The binder covered a broad, mostly helical surface of a tetratricopeptide TPR_1 repeat-containing protein from Cyanophyceae, where aromatic and aliphatic side chains lay among charged ones. It was an 80-residue minibinder that met this surface mainly through its third and fourth helices. Nothing was measured experimentally; all structures and binding effects were computational predictions.

Target sequence: MNHKFKVVAWIKPFGYLALGYLTAMSPFPPVLAKTPTTNHNHSNIMTRQTALPTQPEFQLAQMGENRDEERTRFIQAADALSSQEKFTEAEEILRKLIERYPKYAVAHYKLGNVLFRQEKAEEAIAAYQQAIEHNSRYALAYNAIGMVRARQGRWQEAITEYQKALEINPEYGEALTHLGQAFWQQGRRDEALASLEKALSIFRSQNRRDQAYRLEQLLRELKSDDDPSVA

Starting binder, the first working design: SLEEFLKKEVKTSKSPNKLAKKLLKEIKKNPELYEEIENFLFRVPIPSQDGTGSDEIIGFFAQIVLFFLFTKYKKYKKKQ

Computed backbone of the complex, before any changes:
Amino acid sequence: MNHKFKVVAWIKPFGYLALGYLTAMSPFPPVLAKTPTTNHNHSNIMTRQTALPTQPEFQLAQMGENRDEERTRFIQAADALSSQEKFTEAEEILRKLIERYPKYAVAHYKLGNVLFRQEKAEEAIAAYQQAIEHNSRYALAYNAIGMVRARQGRWQEAITEYQKALEINPEYGEALTHLGQAFWQQGRRDEALASLEKALSIFRSQNRRDQAYRLEQLLRELKSDDDPSVA
Amino acid sequence: SLEEFLKKEVKTSKSPNKLAKKLLKEIKKNPELYEEIENFLFRVPIPSQDGTGSDEIIGFFAQIVLFFLFTKYKKYKKKQ
Repeated sequence: MNHKFKVVAWIKPFGYLALGYLTAMSPFPPVLAKTPTTNHNHSNIMTRQTALPTQPEFQLAQMGENRDEERTRFIQAADALSSQEKFTEAEEILRKLIERYPKYAVAHYKLGNVLFRQEKAEEAIAAYQQAIEHNSRYALAYNAIGMVRARQGRWQEAITEYQKALEINPEYGEALTHLGQAFWQQGRRDEALASLEKALSIFRSQNRRDQAYRLEQLLRELKSDDDPSVA
Repeated sequence: SLEEFLKKEVKTSKSPNKLAKKLLKEIKKNPELYEEIENFLFRVPIPSQDGTGSDEIIGFFAQIVLFFLFTKYKKYKKKQ
């Protein structure tokens, strides 16, 4: 099979949304660690009984890695492994994170991404569905399911999932672009162009100039081209 | 390798349409490449890496290349 390929170049997949966008598109606020107050009332069950001083320096020593920092560290490790295409190792890290924090929707979403990179489509969808189970407004997870369906050539199923992502985040330019592609593949030219024009407007309003420029190039070519359903 | 070629082209190419034309030319020579190219381009925009705008830009470029490639490939198969 590969001995017939004249260009012997391996290209590792790397089209990612930043974790910051994931947080911004997820309505879940990060759990903020409270700094314990040095409240010395007797009804505060533990501070007065220890004879150990609940000094600020003990509180600072215990302010090492909290749950948010631990989860971030695991995600960063998994992302680094995924960047190196060490998908089995990234999967292991994410499964350990899920064992510790089974309701952490981000971990399930990231696991879905790693499984999709391994071409494990059914497992990827199951992981994305778990992300949605723990965050029902997870637009990125709905969009990712749509991408798995599109990869399978199931364009109507992809459309349904992209539309769910857009119900949650109407300004999700990438999902609108995916939706436009799915409409185009079904020969639904006007719906495709409408979705792409809306995506272009959104990218411009967000000052995402590179995406806007690329989408302008696409729209110019599609508008000047023959109807793909006729050609 | 095909992946190294595609990674370089996605990062350095000026035109998604021109890249899709190049890819179709290679697919005409070796039809089995279509699935490998399609799989690569679908995976590039998957959000599995955090924290860089360049990865997002590269991912979107790959999505646009895929869009062009689907259109050109569909026309090619209809003429077969």

## Design 1: I64->Q

With I64->Q in helix 4, the binder was predicted to bind far more weakly than the starting design. The isoleucine had rested against target L218, whereas the mutant could not be placed reliably. A polar amide probably suited this hydrophobic contact poorly, and I64 was retained.

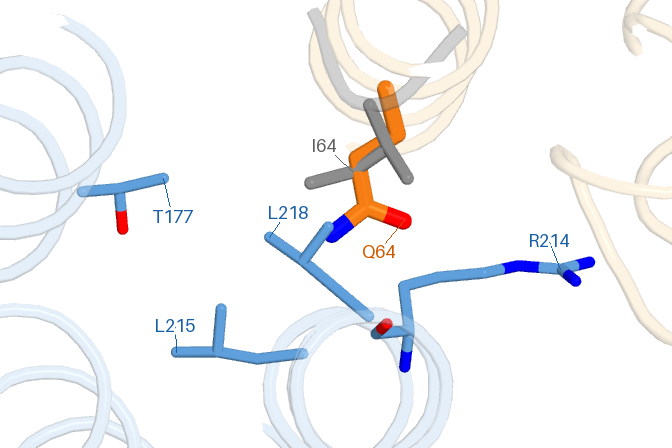
I64->Q, with the old side chain in gray, the new one in orange, and target T177, R214, L215 and L218 in blue. The close-ups each come from a single predicted structure, whose polar contacts are dashed; the discussion ignores those that don't recur across predictions.

## Design 2: I58->F

The helix 4 mutation I58->F made binding less likely, by the model, and was dropped. Neither side chain touched the target consistently, but the binder moved, parting its E56 from target R208 and its I57 from target D210. The larger ring may have disturbed the binder's own packing.

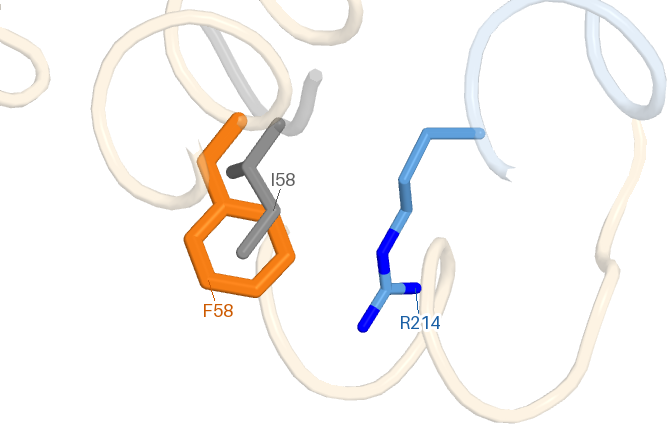
I58->F near target R214, with the old binder overlaid on the new pose.

## Design 3: D50->T

Predicted binding was essentially unchanged by D50->T in helix 3. The aspartate had no persistent partner, and threonine only grazed target A33. As the pose shifted, binder R43 gained packing against target E119, while binder K74 lost its hydrogen bond to the target Q185 backbone, perhaps an even trade. D50 stayed.

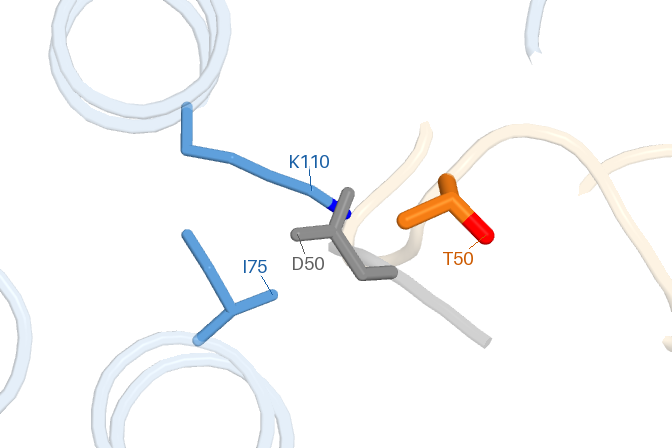
D50->T with target I75 and K110, the old binder overlaid on the new pose.

## Design 4: K8->E and R43->I

Together, K8->E in helix 1 and R43->I in helix 3 left the binder far less likely to bind, by the model. No reliable pose emerged. Binder K8 had lacked a regular contact, whereas R43 had formed a salt bridge with target E119 and lain against target R117 despite their shared charge. Losing that bridge was a plausible cause, though neither mutation was tested alone. Both were discarded.

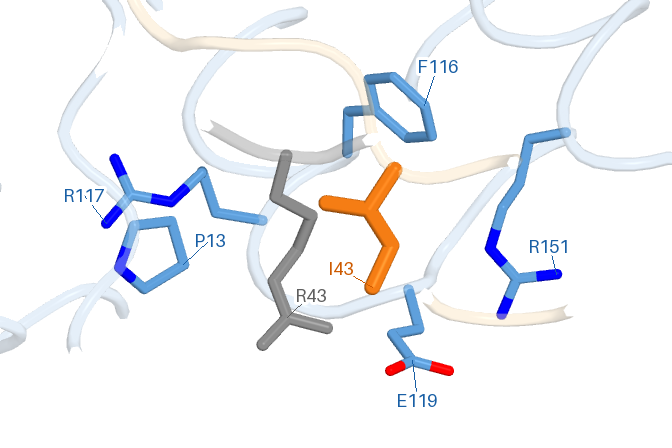
R43->I overlaid on the earlier pose, near target F116, R117, E119 and R151.

## Design 5: Q63->L

Q63->L in helix 4 was predicted to bind about as tightly as the working design and was not adopted. Leucine preserved the packing against target T177 and H178 but gave up the hydrogen bond to H178. That bond therefore seemed dispensable when a similarly sized side chain filled the space.

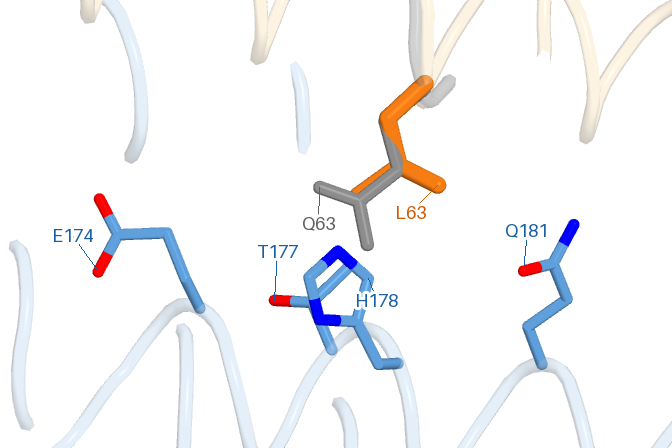
Q63->L beside target E174, T177, H178 and Q181.

## Design 6: F70->L

With F70->L in helix 4, the binder was predicted to bind far more tightly, and this became the working design. Phenylalanine had contacted target W155, Q181 and Q185; leucine kept W155 and Q185. No added contact explained the gain. The smaller hydrophobic side chain may simply have fitted more comfortably beside the tryptophan.

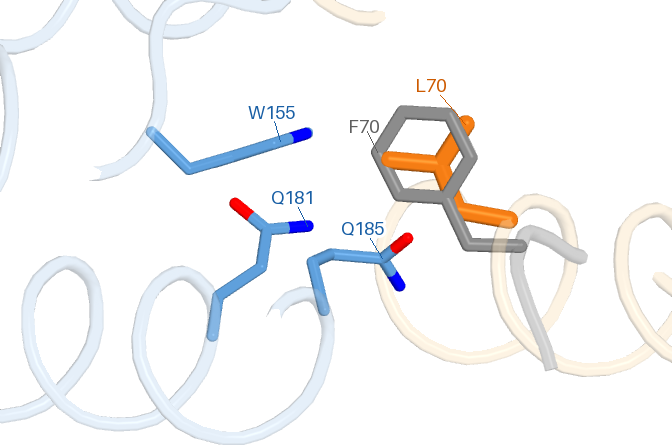
F70->L beside target W155, Q181 and Q185.

## Design 7: P47->A

P47->A in helix 3 made binding more likely, by the model, and was carried forward with L70. Proline had brushed target Y109, N113 and R117; alanine brushed only R117. In the adjusted pose, binder Q49 hydrogen-bonded to target Y172, binder D50 made a backbone hydrogen bond with target K110, and binder F5 met target F14. Removing proline's backbone constraint perhaps let the neighboring residues settle against the target.

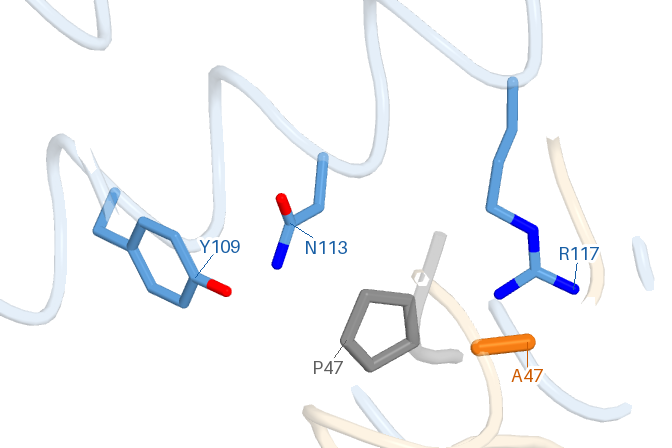
P47->A near target Y109, N113 and R117.

## Design 8: S1->N and F67->L

Far weaker binding was predicted for S1->N at the N-terminus combined with F67->L in helix 4, so neither was kept. Binder F67 had nestled among target G180, Q181, W184, L196, L218 and L222; in the shifted pose, leucine reached only W184. An underfilled pocket seemed a likely cause. However, binder S1's contacts with target P13, F14 and Y16 also vanished, and the two effects could not be separated.

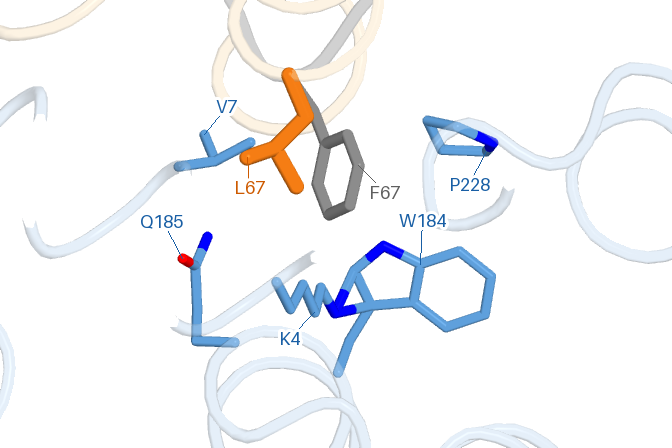
F67->L with target K4, V7, W184, Q185 and P228, the old binder overlaid on the new pose.

## Design 9: V10->D

By the model, V10->D in helix 1 was about as likely to bind as the working design. Valine's glancing contact with target R214 became a salt bridge, and the pose moved. The cost of stripping water from the charges may have offset their attraction. V10 remained.

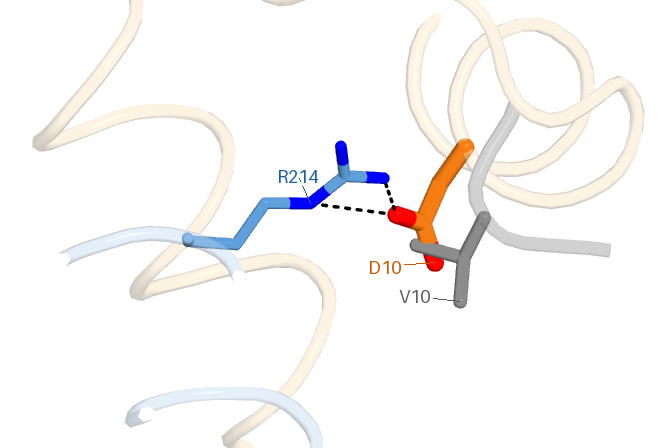
V10->D beside target R214.

## Design 10: L70->D

The helix 4 mutant L70->D was predicted to bind far more weakly and was set aside. Leucine had leaned on target W155; aspartate lost that contact and only skimmed target Q181 and Q185. The binder also shifted, breaking the hydrogen bonds from its D50 to target K110 and N113. Taken with F70->L, this suggested a preference for a moderately sized, nonpolar side chain here.

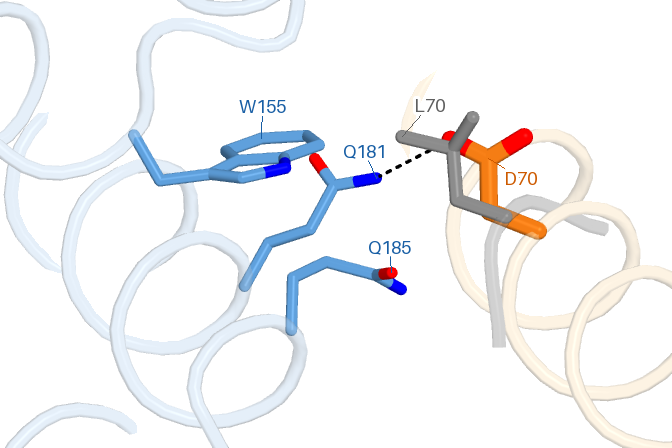
L70->D beside target W155, Q181 and Q185.

## Design 11: I37->F and K75->T

Pairing I37->F in helix 3 with K75->T in helix 4 lowered the modelled likelihood of binding, and both were dropped. Lysine had formed salt bridges with target D225 and D227, whereas the short, neutral threonine lightly touched target P228 and A231. Lost charge pairing could explain the result, but so could extra bulk at binder position 37, which had no lasting target contact in either form.

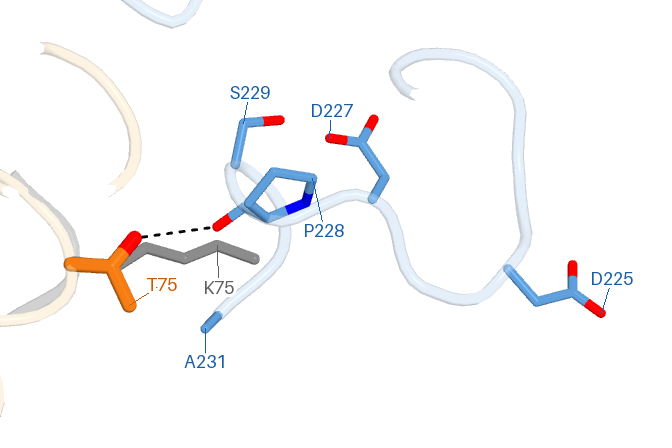
K75->T near target D225, D227, P228 and A231.

## Design 12: E32->D

E32->D in helix 3 made no appreciable difference to predicted binding. Glutamate had only just reached target K4, and the shorter aspartate had no stable partner. This looked like a peripheral position, and the working design kept E32.

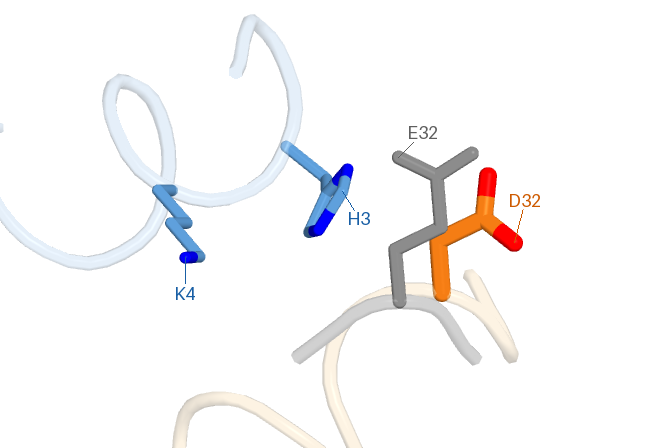
E32->D near target H3 and K4.

## Design 13: E38->K and S48->A

The binder carrying E38->K and S48->A, both in helix 3, was predicted to bind more tightly and became the working design. Glutamate had hardly touched target R151, while lysine hydrogen-bonded to its backbone. Serine had lacked a consistent contact, and alanine, which generally favors helices, grazed target W10. The altered pose also paired binder K7 with target E85 and set binder P16 against target R214, although binder E35 lost its salt bridge to target R151. Neither mutation could be credited alone.

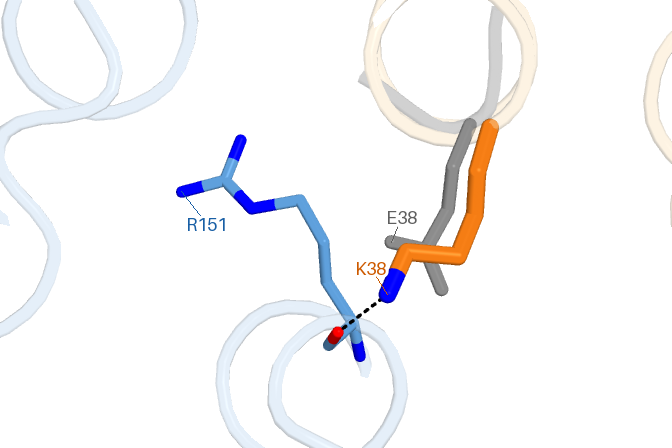
E38->K beside target R151.

## Design 14: F42->Y and G51->S

F42->Y in helix 3 and G51->S in the following loop weakened predicted binding, and neither was retained. Tyrosine preserved the ring's contacts with target F116, A150 and R151 and added a hydrogen bond to the A150 backbone. Serine lost glycine's faint contact with target S83. The binder moved, breaking salt bridges from its K7 and R43 to target E85 and E119, respectively. Those losses may have outweighed the new contacts, and either mutation could have caused them.

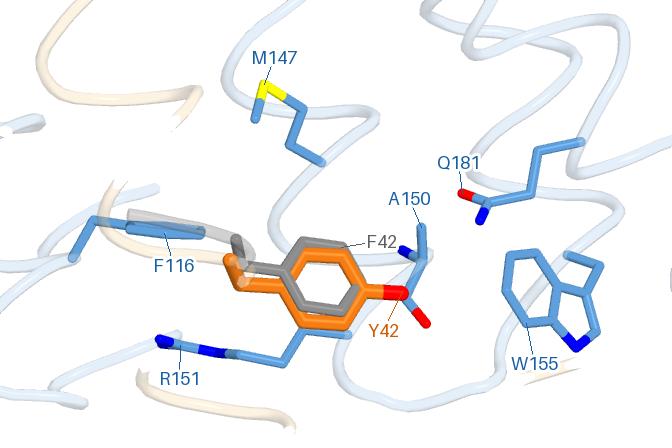
F42->Y with target F116, M147, A150 and R151, the old binder overlaid on the new pose.

## Design 15: S54->G

The loop mutation S54->G left the modelled likelihood of binding about level. Neither residue engaged the target steadily. Binder R43 gained contact with target F116, while binder T52 lost a backbone hydrogen bond to target R117, changes that may have balanced. S54 stayed.

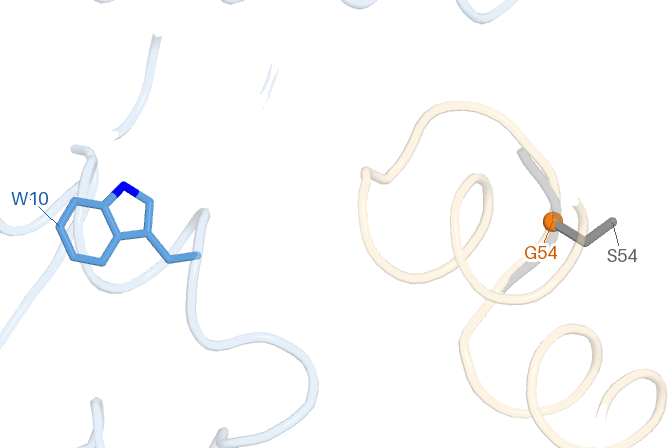
S54->G near target W10.

## Design 16: S13->A and F67->P

With S13->A in a loop and F67->P in helix 4, binding was far less likely, by the model, and both were rejected. The variant had no dependable placement on the target. Binder S13 had merely brushed target R214, whereas F67 had filled the pocket lined by target W184, L196, L218 and L222. Proline probably both emptied that pocket and distorted the helix, though its effect was not isolated.

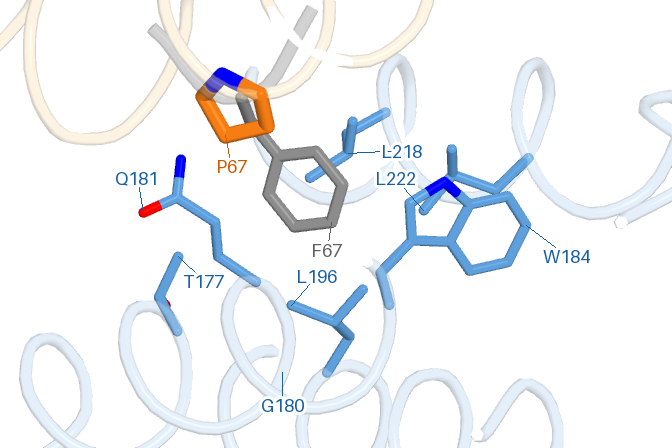
F67->P overlaid on the earlier pose, among target W184, L196, L218 and L222.

## The final design and the target's preferences

Design 13 was the best overall, carrying E38->K, P47->A, S48->A and F70->L. It was predicted to bind far more tightly than the start, with a confidently modelled interface.

Final binder sequence: SLEEFLKKEVKTSKSPNKLAKKLLKEIKKNPELYEEIKNFLFRVPIAAQDGTGSDEIIGFFAQIVLFFLLTKYKKYKKKQ

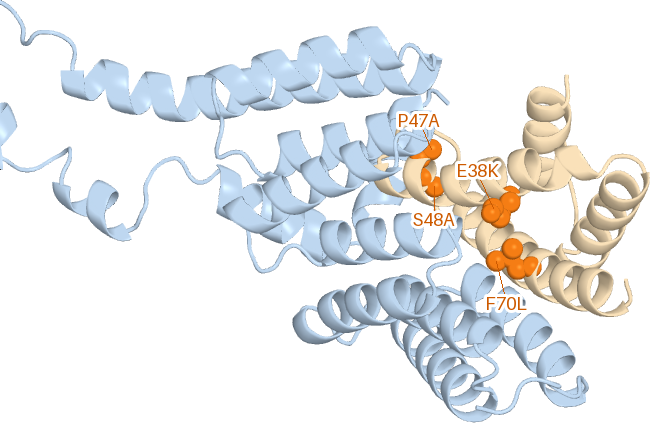
The whole final complex, with the target in pale blue, the binder in pale orange, and side chains that differ from the start as orange spheres.

The predictions favored a hydrophobic face on binder helix 4: isoleucine at 64 against target L218, and leucine rather than phenylalanine or aspartate at 70 against target W155. A large aromatic at 67 appeared to suit the pocket beside target W184, although that evidence came from paired mutations. Binder F60 also packed extensively but was never varied, and position 63 accepted glutamine or leucine.

On helix 3, binder F42 and I46 covered the patch around target F116. The predictions favored alanine over proline at 47, and lysine at 38 together with alanine at 48. They were also consistent with keeping positive side chains at binder 43 and 75, opposite target E119 and D225.

The changes to avoid, by the model, were polar replacements at binder 64 or 70, added bulk at 58 and, probably, a smaller side chain or proline at 67. An extra salt bridge or hydrogen bond did not by itself ensure tighter predicted binding.